# Fitting a nanobody to a charged helix and a hydrophobic patch

The site on this YCII-related domain-containing protein posed a problem of mixed chemistry. A helical stretch interleaved exposed leucines with acidic and basic side chains, and beside it lay a largely hydrophobic patch of strands and loops. A binder had to cover the nonpolar surface without stranding nearby charges away from water or a partner.

Target sequence: MRFAIQCVLAENVNEKRLALRLNHLKYLEANKEHIYCGGPTVDENGQPEMMLILFDASDQASVEAFMRAEPYNQSGVFRQVTIREWRQVLPEVD

Starting nanobody (VHH): QVQLVESGGGLAQAGGSLRLSCAASGRTSSLDIFAWFRQPPGKEREFVAAGSWPGGLTYYADSVKGRFTISRDNAKNTVYLQMNSLKPEDTAVYYCAAWKDVDDGFFVLDDYWGQGTQVTVSS

Predicted complex (target, then binder):
């Protein structure tokens, strides 16, 4: 199954993001086999608003456990995290 | 291709100062963030300081706030770390790193790293 993980940034977290960057990247790298794709959405000034990850897992509980241990989430970098099943329509998968 | 070369490391006494330099060369025009990380003996690499240019915003780890200052000389394409009030706990290999835009920092990216410079602070 594939899930959309949407992580909305809290206010004034750039210092935390930089301080925890290596921990965050190491955590994503350790789980890269589950990450189909990911990236931030940005505002009109090019500043990040939300981290979006498409994540492969057997069930939603597994995705919740993944995010519970995620360093940015643990440290208050995200003010809101939502997890919903995602189904690819385009491009078509052969 | 970007190359980062650190210099200015060495031996200092507690309470002393050192200034590290990171000279960047190559295709540097797309790099927005320059940072210093350090690896203490037997520990994982940890964040020290970063600056976002243009814009001039700077960020520091709590352990170095008020003691260390990051700055940039745009004309020389060089980033500095002024380290004051040094402590034995500051002993580490210091690395310069750079990457595109802060928003790319959500995911595994091709960060550029220098080779590192040793800083040793004796009690």
């Amino acid at each position: 199954m594939r899930f959309a993980i949407q992580c909305v940034l809290a206010e004034n977290v750039n210092e935390k993001r930089l301080a925890l960057r290596l921990n965050h990247l190491k955590y994503l790298e350790a789980n890269k086999e589950h990450i189909y794709c990911g990236g931030p959405t940005v505002d009109e000034n090019g500043q990040p608003e939300m981290m979006l990850i498409l994540f492969d897992a057997s069930d939603q509980a597994s995705v919740e456990a993944f995010m519970r241990a995620e360093p940015y989430n643990q440290s208050g970098v995200f003010r809101q995290v939502t997890i919903r099943e995602w189904r690819q329509v385009l491009p078509e998968v052969d | 291709q970007v190359q980062l070369v650190e210099s200015g490391g060495g031996l200092a006494q507690a309470g002393g100062s050192l200034r590290l330099s990171c000279a960047a060369s190559g295709r540097t025009s797309s790099l927005d963030i320059f940072a210093w990380f350090r690896q203490p003996p037997g520990k994982e690499r940890e964040f020290v300081a970063a600056g976002s240019w243009p814009g001039g915003l700077t960020y520091y780890a709590d352990s170095v706030k008020g003691r260390f200052t990051i700055s940039r000389d745009n004309a020389k394409n060089t980033v500095y770390l002024q380290m004051n009030s040094l402590k034995p706990e500051d002993t580490a290999v210091y690395y310069c790193a750079a990457w595109k835009d802060v928003d790319d920092g959500f995911f595994v990216l091709d960060d550029y790293w220098g080779q590192g410079t040793q800083v040793t602070v004796s009690s």

All structures and outcomes here were computed, and none was measured. Numbering runs sequentially along each chain and follows no antibody scheme.

In the starting model, the nanobody's framework and CDR2 lay along the target's helix, with E44 and K65 forming salt bridges to target K26 and E15. CDR3 reached into the neighbouring patch. Each round tested a nanobody mutation against the parent sequence, the best design up to that point.

## Round 1: F107H

F107, in CDR3, lay against target L28, G38, G39, P40, M51 and I53. With histidine there, the design came out level with the parent in the prediction, and the parent was kept. H107 made no steady contact and the pose shifted. The nanobody's F106 lost target L9, P48 and its backbone hydrogen bond to H24 but reached G38, while its D101 paired with target R17 and its V108 met L25. These gains may have offset the losses.

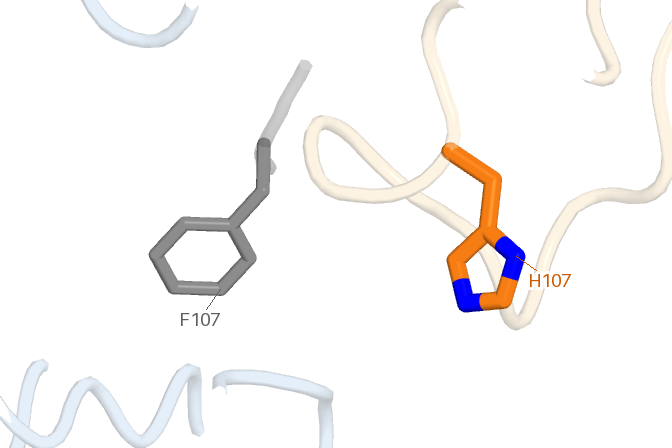
F107H with the old binder laid onto the new pose, the old side chain gray and the new one orange; target residues, blue in close-ups, are too distant to be drawn here. These views use one predicted model apiece and draw its polar contacts as dashes; the discussion ignores those that don't recur across predictions.

## Round 2: A50G

A50, in CDR2, touched L18 on the target's helix. Removing its methyl group left the prediction about even, so alanine stayed. Glycine only grazed L18, which suggests that this small contact contributed little.

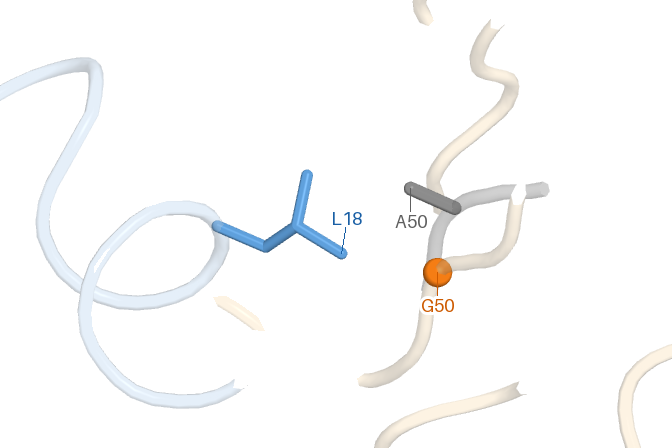
A50G beside target L18.

## Round 3: Y59N

Y59, in CDR2, covered target N14, E15 and L18. The asparagine variant came out behind in the prediction and was dropped. It could not be placed on the target with confidence. A short amide may have been a poor substitute for a ring lying along the helix.

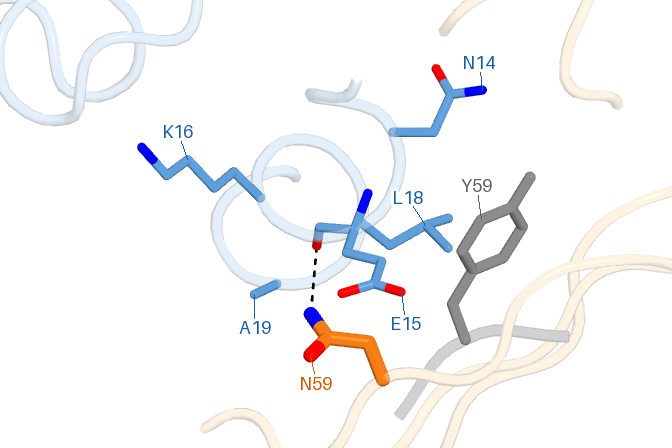
Y59N near target N14, E15, L18 and A19.

## Round 4: W99D

W99, in CDR3, rested on target L18 and R21. Aspartate came out ahead in the prediction, and W99D entered the parent sequence. D99 formed a salt bridge with R21, plausibly a better partner for arginine than a bulky indole had been.

The surrounding contacts also moved. The nanobody's I33 picked up target N14 and E15, and its A35 met L18, while its F47 left L18 and its Y59 left N14 and E15. The gain may therefore have reflected a reseating on the helix as well as the charge pair.

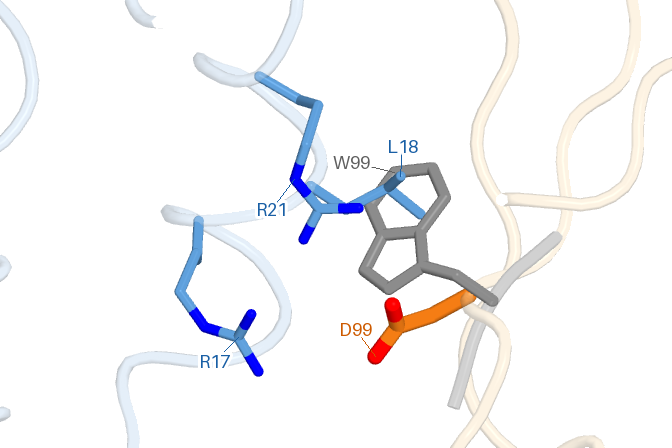
W99D with target R17, L18 and R21, the old binder laid onto the new pose.

## Round 5: D99F

Phenylalanine replaced D99, the new partner of target R21. This variant fell far behind in the prediction, and aspartate was retained. No reliable pose emerged. Together with the previous round, this suggested that a small acid suited the arginine-rich surroundings better than an aromatic ring.

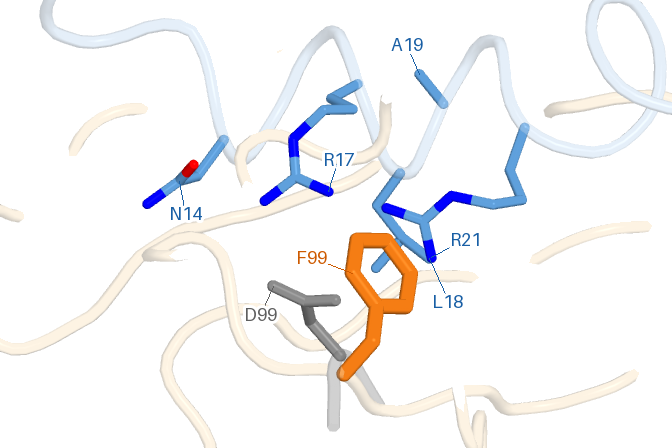
D99F near target R17, L18 and R21, with the two designs superimposed.

## Round 6: D103Y

D103, in CDR3, only brushed target P40, G46, Q47 and P48. Tyrosine put the design far behind in the prediction and was discarded. The binding arrangement became uncertain, perhaps because a large ring could not fit between CDR3 and the target's loop.

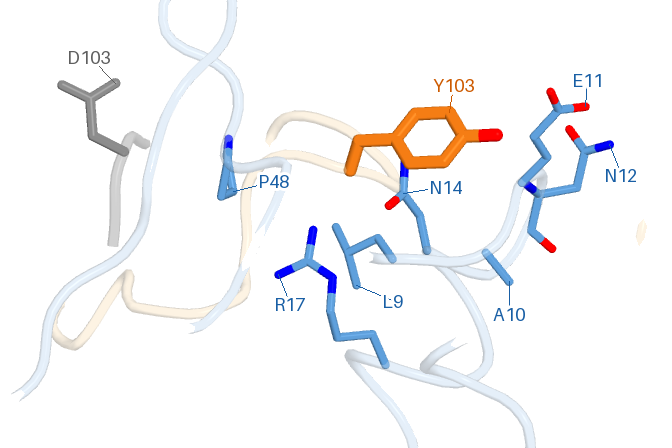
D103Y near target L9, N12, R17 and P48, with the two designs superimposed.

## Round 7: G105F

G105, in CDR3, made a backbone hydrogen bond to target R21. The phenylalanine variant came out far behind in the prediction, so glycine remained. No dependable complex was modelled. Glycine permits tight approaches and unusual backbone angles, and either could have mattered here.

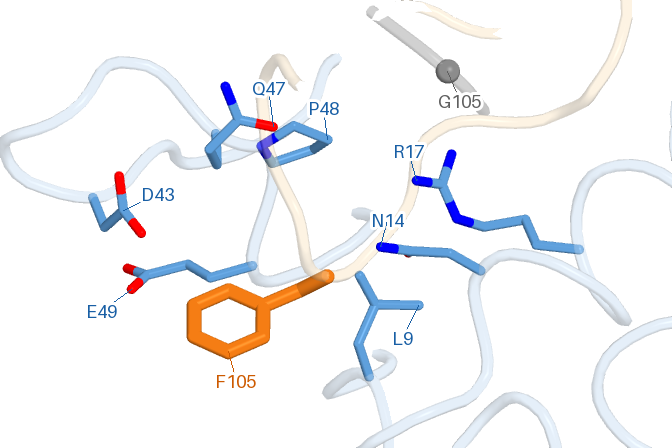
G105F near target L9, R17, Q47 and P48, with the two designs superimposed.

## Round 8: V102E

V102, in CDR3, made only glancing contact with target G46 and P48. With glutamate, the design trailed far behind in the prediction and was set aside. Its pose was unresolved, and the old contacts did not explain so large a loss. Another acid between the nanobody's D101 and D103 may have unsettled the loop.

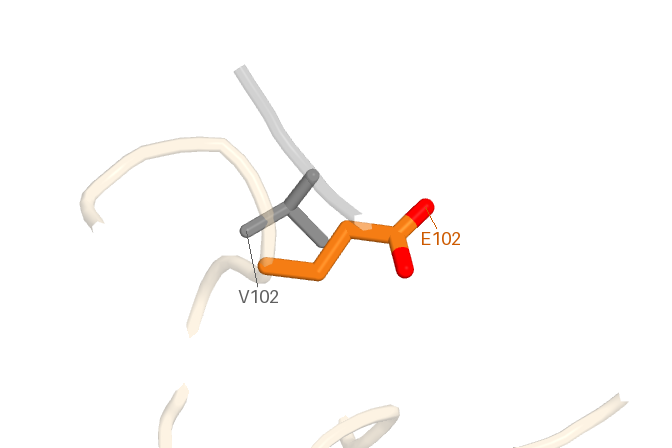
V102E, with no target residue close enough to be drawn.

## Round 9: L109V

L109, in CDR3, sat against target R21, L22 and L25. Shortening it to valine left the design far behind in the prediction, and leucine was kept. The variant had no trustworthy pose. Valine is also hydrophobic, so the likely problem was its shorter reach or its branching next to the backbone.

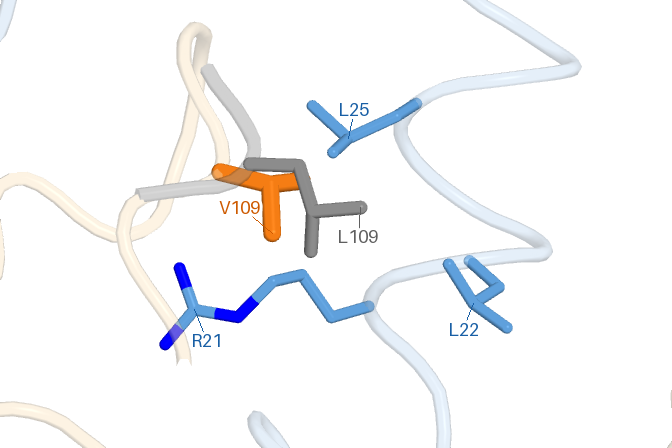
L109V beside target R21, L22 and L25.

## Round 10: F106I

F106, in CDR3, nestled among target L9, P40, P48, M50, M51, Y72 and F78, with a backbone hydrogen bond to H24. Isoleucine came out behind in the prediction and was not adopted. It preserved the hydrogen bond but packed only against M51. The backbone apparently stayed anchored while the smaller side chain left much of the pocket unfilled.

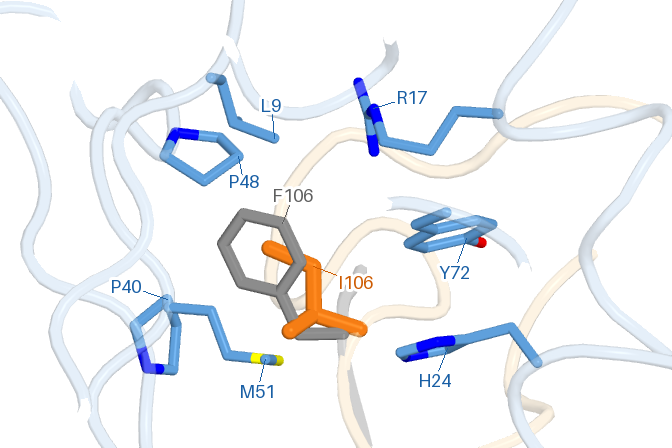
F106I among target L9, H24, P40, P48, M51 and Y72.

## Round 11: F107S

Serine was tried at F107, which still covered target L28, G38 to P40, M51 and I53. The result was far behind the parent in the prediction, and phenylalanine stayed. No pose could be assigned confidently. Serine probably offered too little surface for this patch, and the rearrangement seen with histidine, in a different parent, was evidently no general remedy.

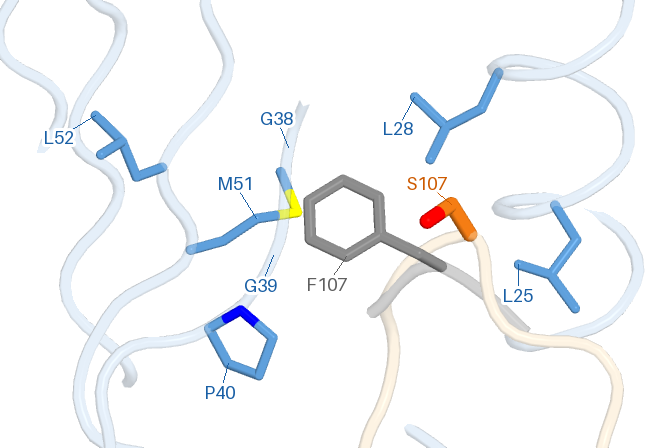
F107S near target L28, G38, G39, P40 and M51.

## Round 12: L57D

L57, in CDR2, leaned on target E15. The aspartate variant finished behind in the prediction and was dropped. D57 scarcely reached E15. Lost packing and repulsion between neighbouring carboxylates were both plausible causes.

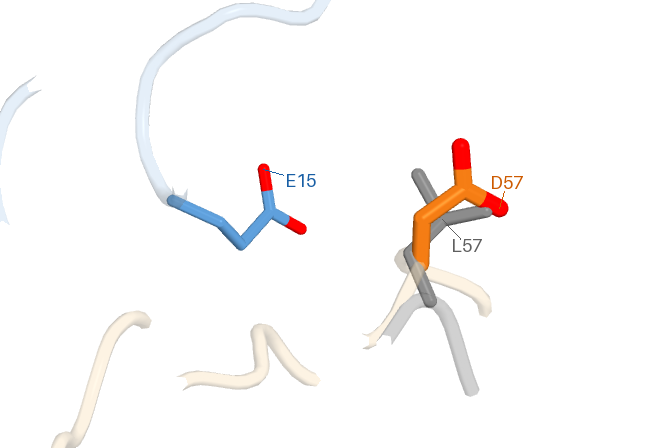
L57D beside target E15.

## Round 13: S52H

S52, in CDR2, both touched and hydrogen-bonded to target E15. Histidine came out far behind in the prediction, leaving serine in place. The model could not settle on a pose. Although histidine can also donate a hydrogen bond, its ring may have been too large for the gap.

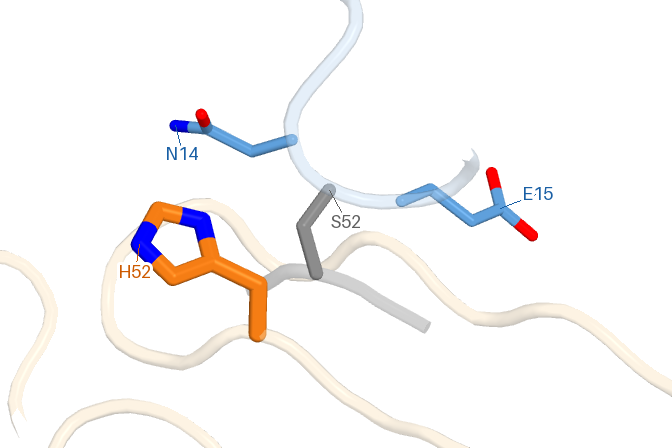
S52H near target N14 and E15.

## Round 14: F107G

Glycine removed the whole side chain of F107, which spanned the target patch from L28 to I53. The prediction put this variant far behind, and the parent stood. As with serine, the pose was unreliable. An uncovered hydrophobic patch was the likely cost, possibly compounded by a floppier CDR3.

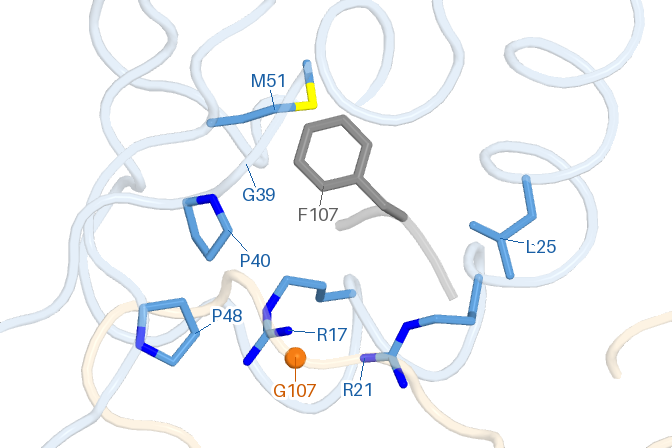
F107G near target L25, G39, P40 and M51, with the two designs superimposed.

## Round 15: G105L

Leucine was placed at G105, whose backbone bonded to target R21. It came out far behind in the prediction and was not carried forward. Again no convincing pose was found. Aliphatic and aromatic replacements had now fared alike, pointing to a need for glycine's small size or backbone freedom.

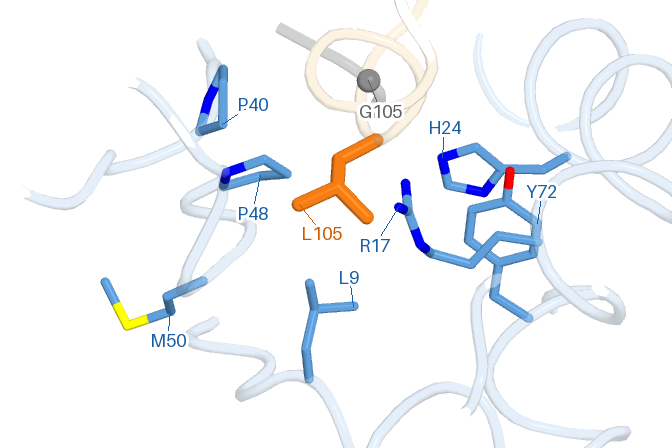
G105L near target L9, R17, P40, P48 and Y72.

## Round 16: D103S

Serine replaced D103, which skimmed target P40 and the G46 to P48 loop. The design moved ahead in the prediction, and D103S joined W99D in the parent sequence. S103 only grazed P48, so new contacts did not explain the gain. Serine may have eased charge crowding within the acidic CDR3 without adding tyrosine's bulk.

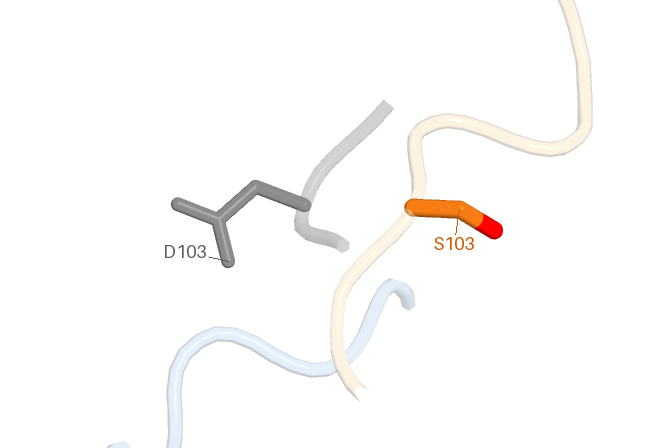
D103S with the old binder laid onto the new pose and no target residue close enough to be drawn.

## Round 17: F107L

Leucine was tried in place of F107, still seated on target L28, G38 to P40, M51 and I53. This design landed far behind in the prediction, and phenylalanine was retained. Its placement was uncertain, so hydrophobicity alone seemed insufficient. A flat ring may lie better over glycine and proline, and histidine, the only replacement to draw level, was also a ring, though it held no steady contact.

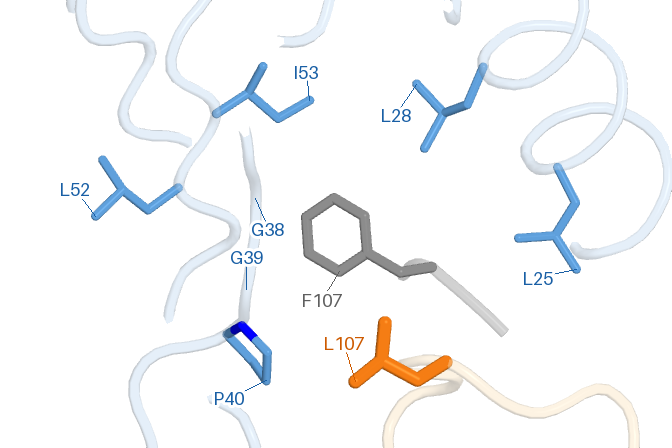
F107L near target L28, G38, G39, P40 and I53, with the two designs superimposed.

## Round 18: Y59H

By this point, Y59 in CDR2 rested only on target A19. Histidine came out ahead in the prediction, and Y59H was added to the parent sequence. H59 lightly touched E15 and A19. The nanobody's A50 gained contact with target E15, while its S52 lost both its packing and its hydrogen bond there.

These changes did not clearly explain the gain. A compact ring may have suited the reseated helix, but asparagine had been tested in a different parent, so the two results were not directly comparable.

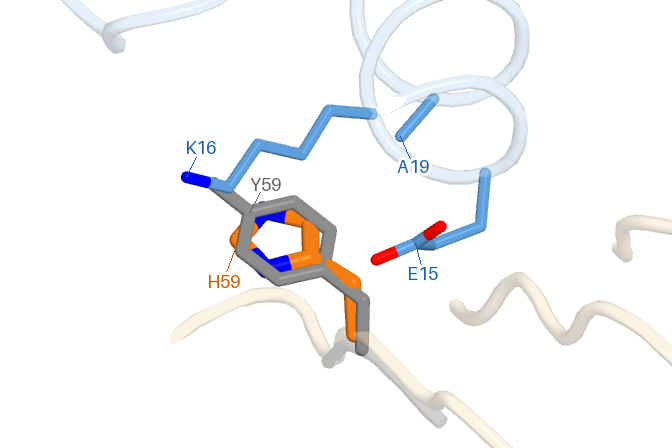
Y59H near target E15, K16 and A19.

## Round 19: I33L

I33, in CDR1, packed against target N14, E15 and L18. Its isomer leucine came out far behind in the prediction, and isoleucine stayed. L33 touched the same residues, so the contacts left the loss unexplained. The altered branching may have changed the fine fit.

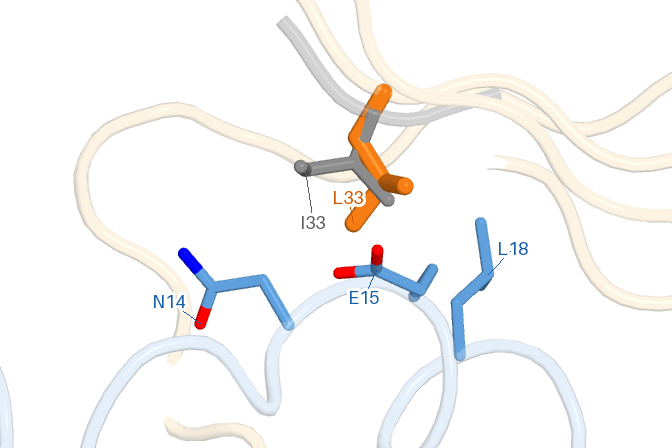
I33L beside target N14, E15 and L18.

## The resulting design

The best design carried Y59H/W99D/D103S. It came out far ahead of the starting nanobody in the prediction, with a confidently modelled interface.

Final sequence: QVQLVESGGGLAQAGGSLRLSCAASGRTSSLDIFAWFRQPPGKEREFVAAGSWPGGLTHYADSVKGRFTISRDNAKNTVYLQMNSLKPEDTAVYYCAADKDVSDGFFVLDDYWGQGTQVTVSS

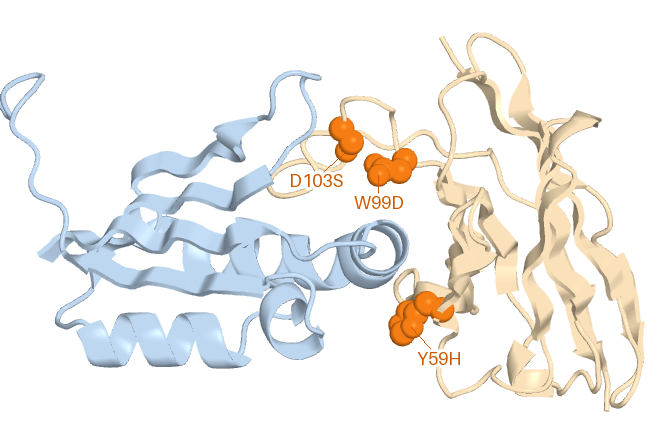
The whole final complex, with the target pale blue, the binder pale orange and the side chains that differ from the start as orange spheres.

## What this target wants from a binder

In the hydrophobic patch, the predictions favored phenylalanine at nanobody positions 106 and 107, the first among target L9, P48, M51, Y72 and F78 and the second over L28, G38 to P40 and I53. They also favored glycine at 105, whose backbone bonded to target Y72 in the final model.

Along the helix, they favored a small acid at 99, finally paired with target R17 and R21, together with leucine at 109 against L22 and L25 and isoleucine at 33 against N14, E15 and L18. The nanobody's F37, R45 and W113 also covered target L22, its E44 and D111 paired with K26 and R21, and its D101 hydrogen-bonded to Q47, although none of these was tested by mutation. At the margins, serine at 103 and histidine at 59 were preferred for less certain reasons.

The predictions disfavored large side chains at 52, 99, 103 and 105, and acids at 102 or at 57 beside target E15. Even conservative hydrophobic swaps at 33, 106, 107 and 109 came out behind, suggesting that shape mattered as much as chemical class at this site.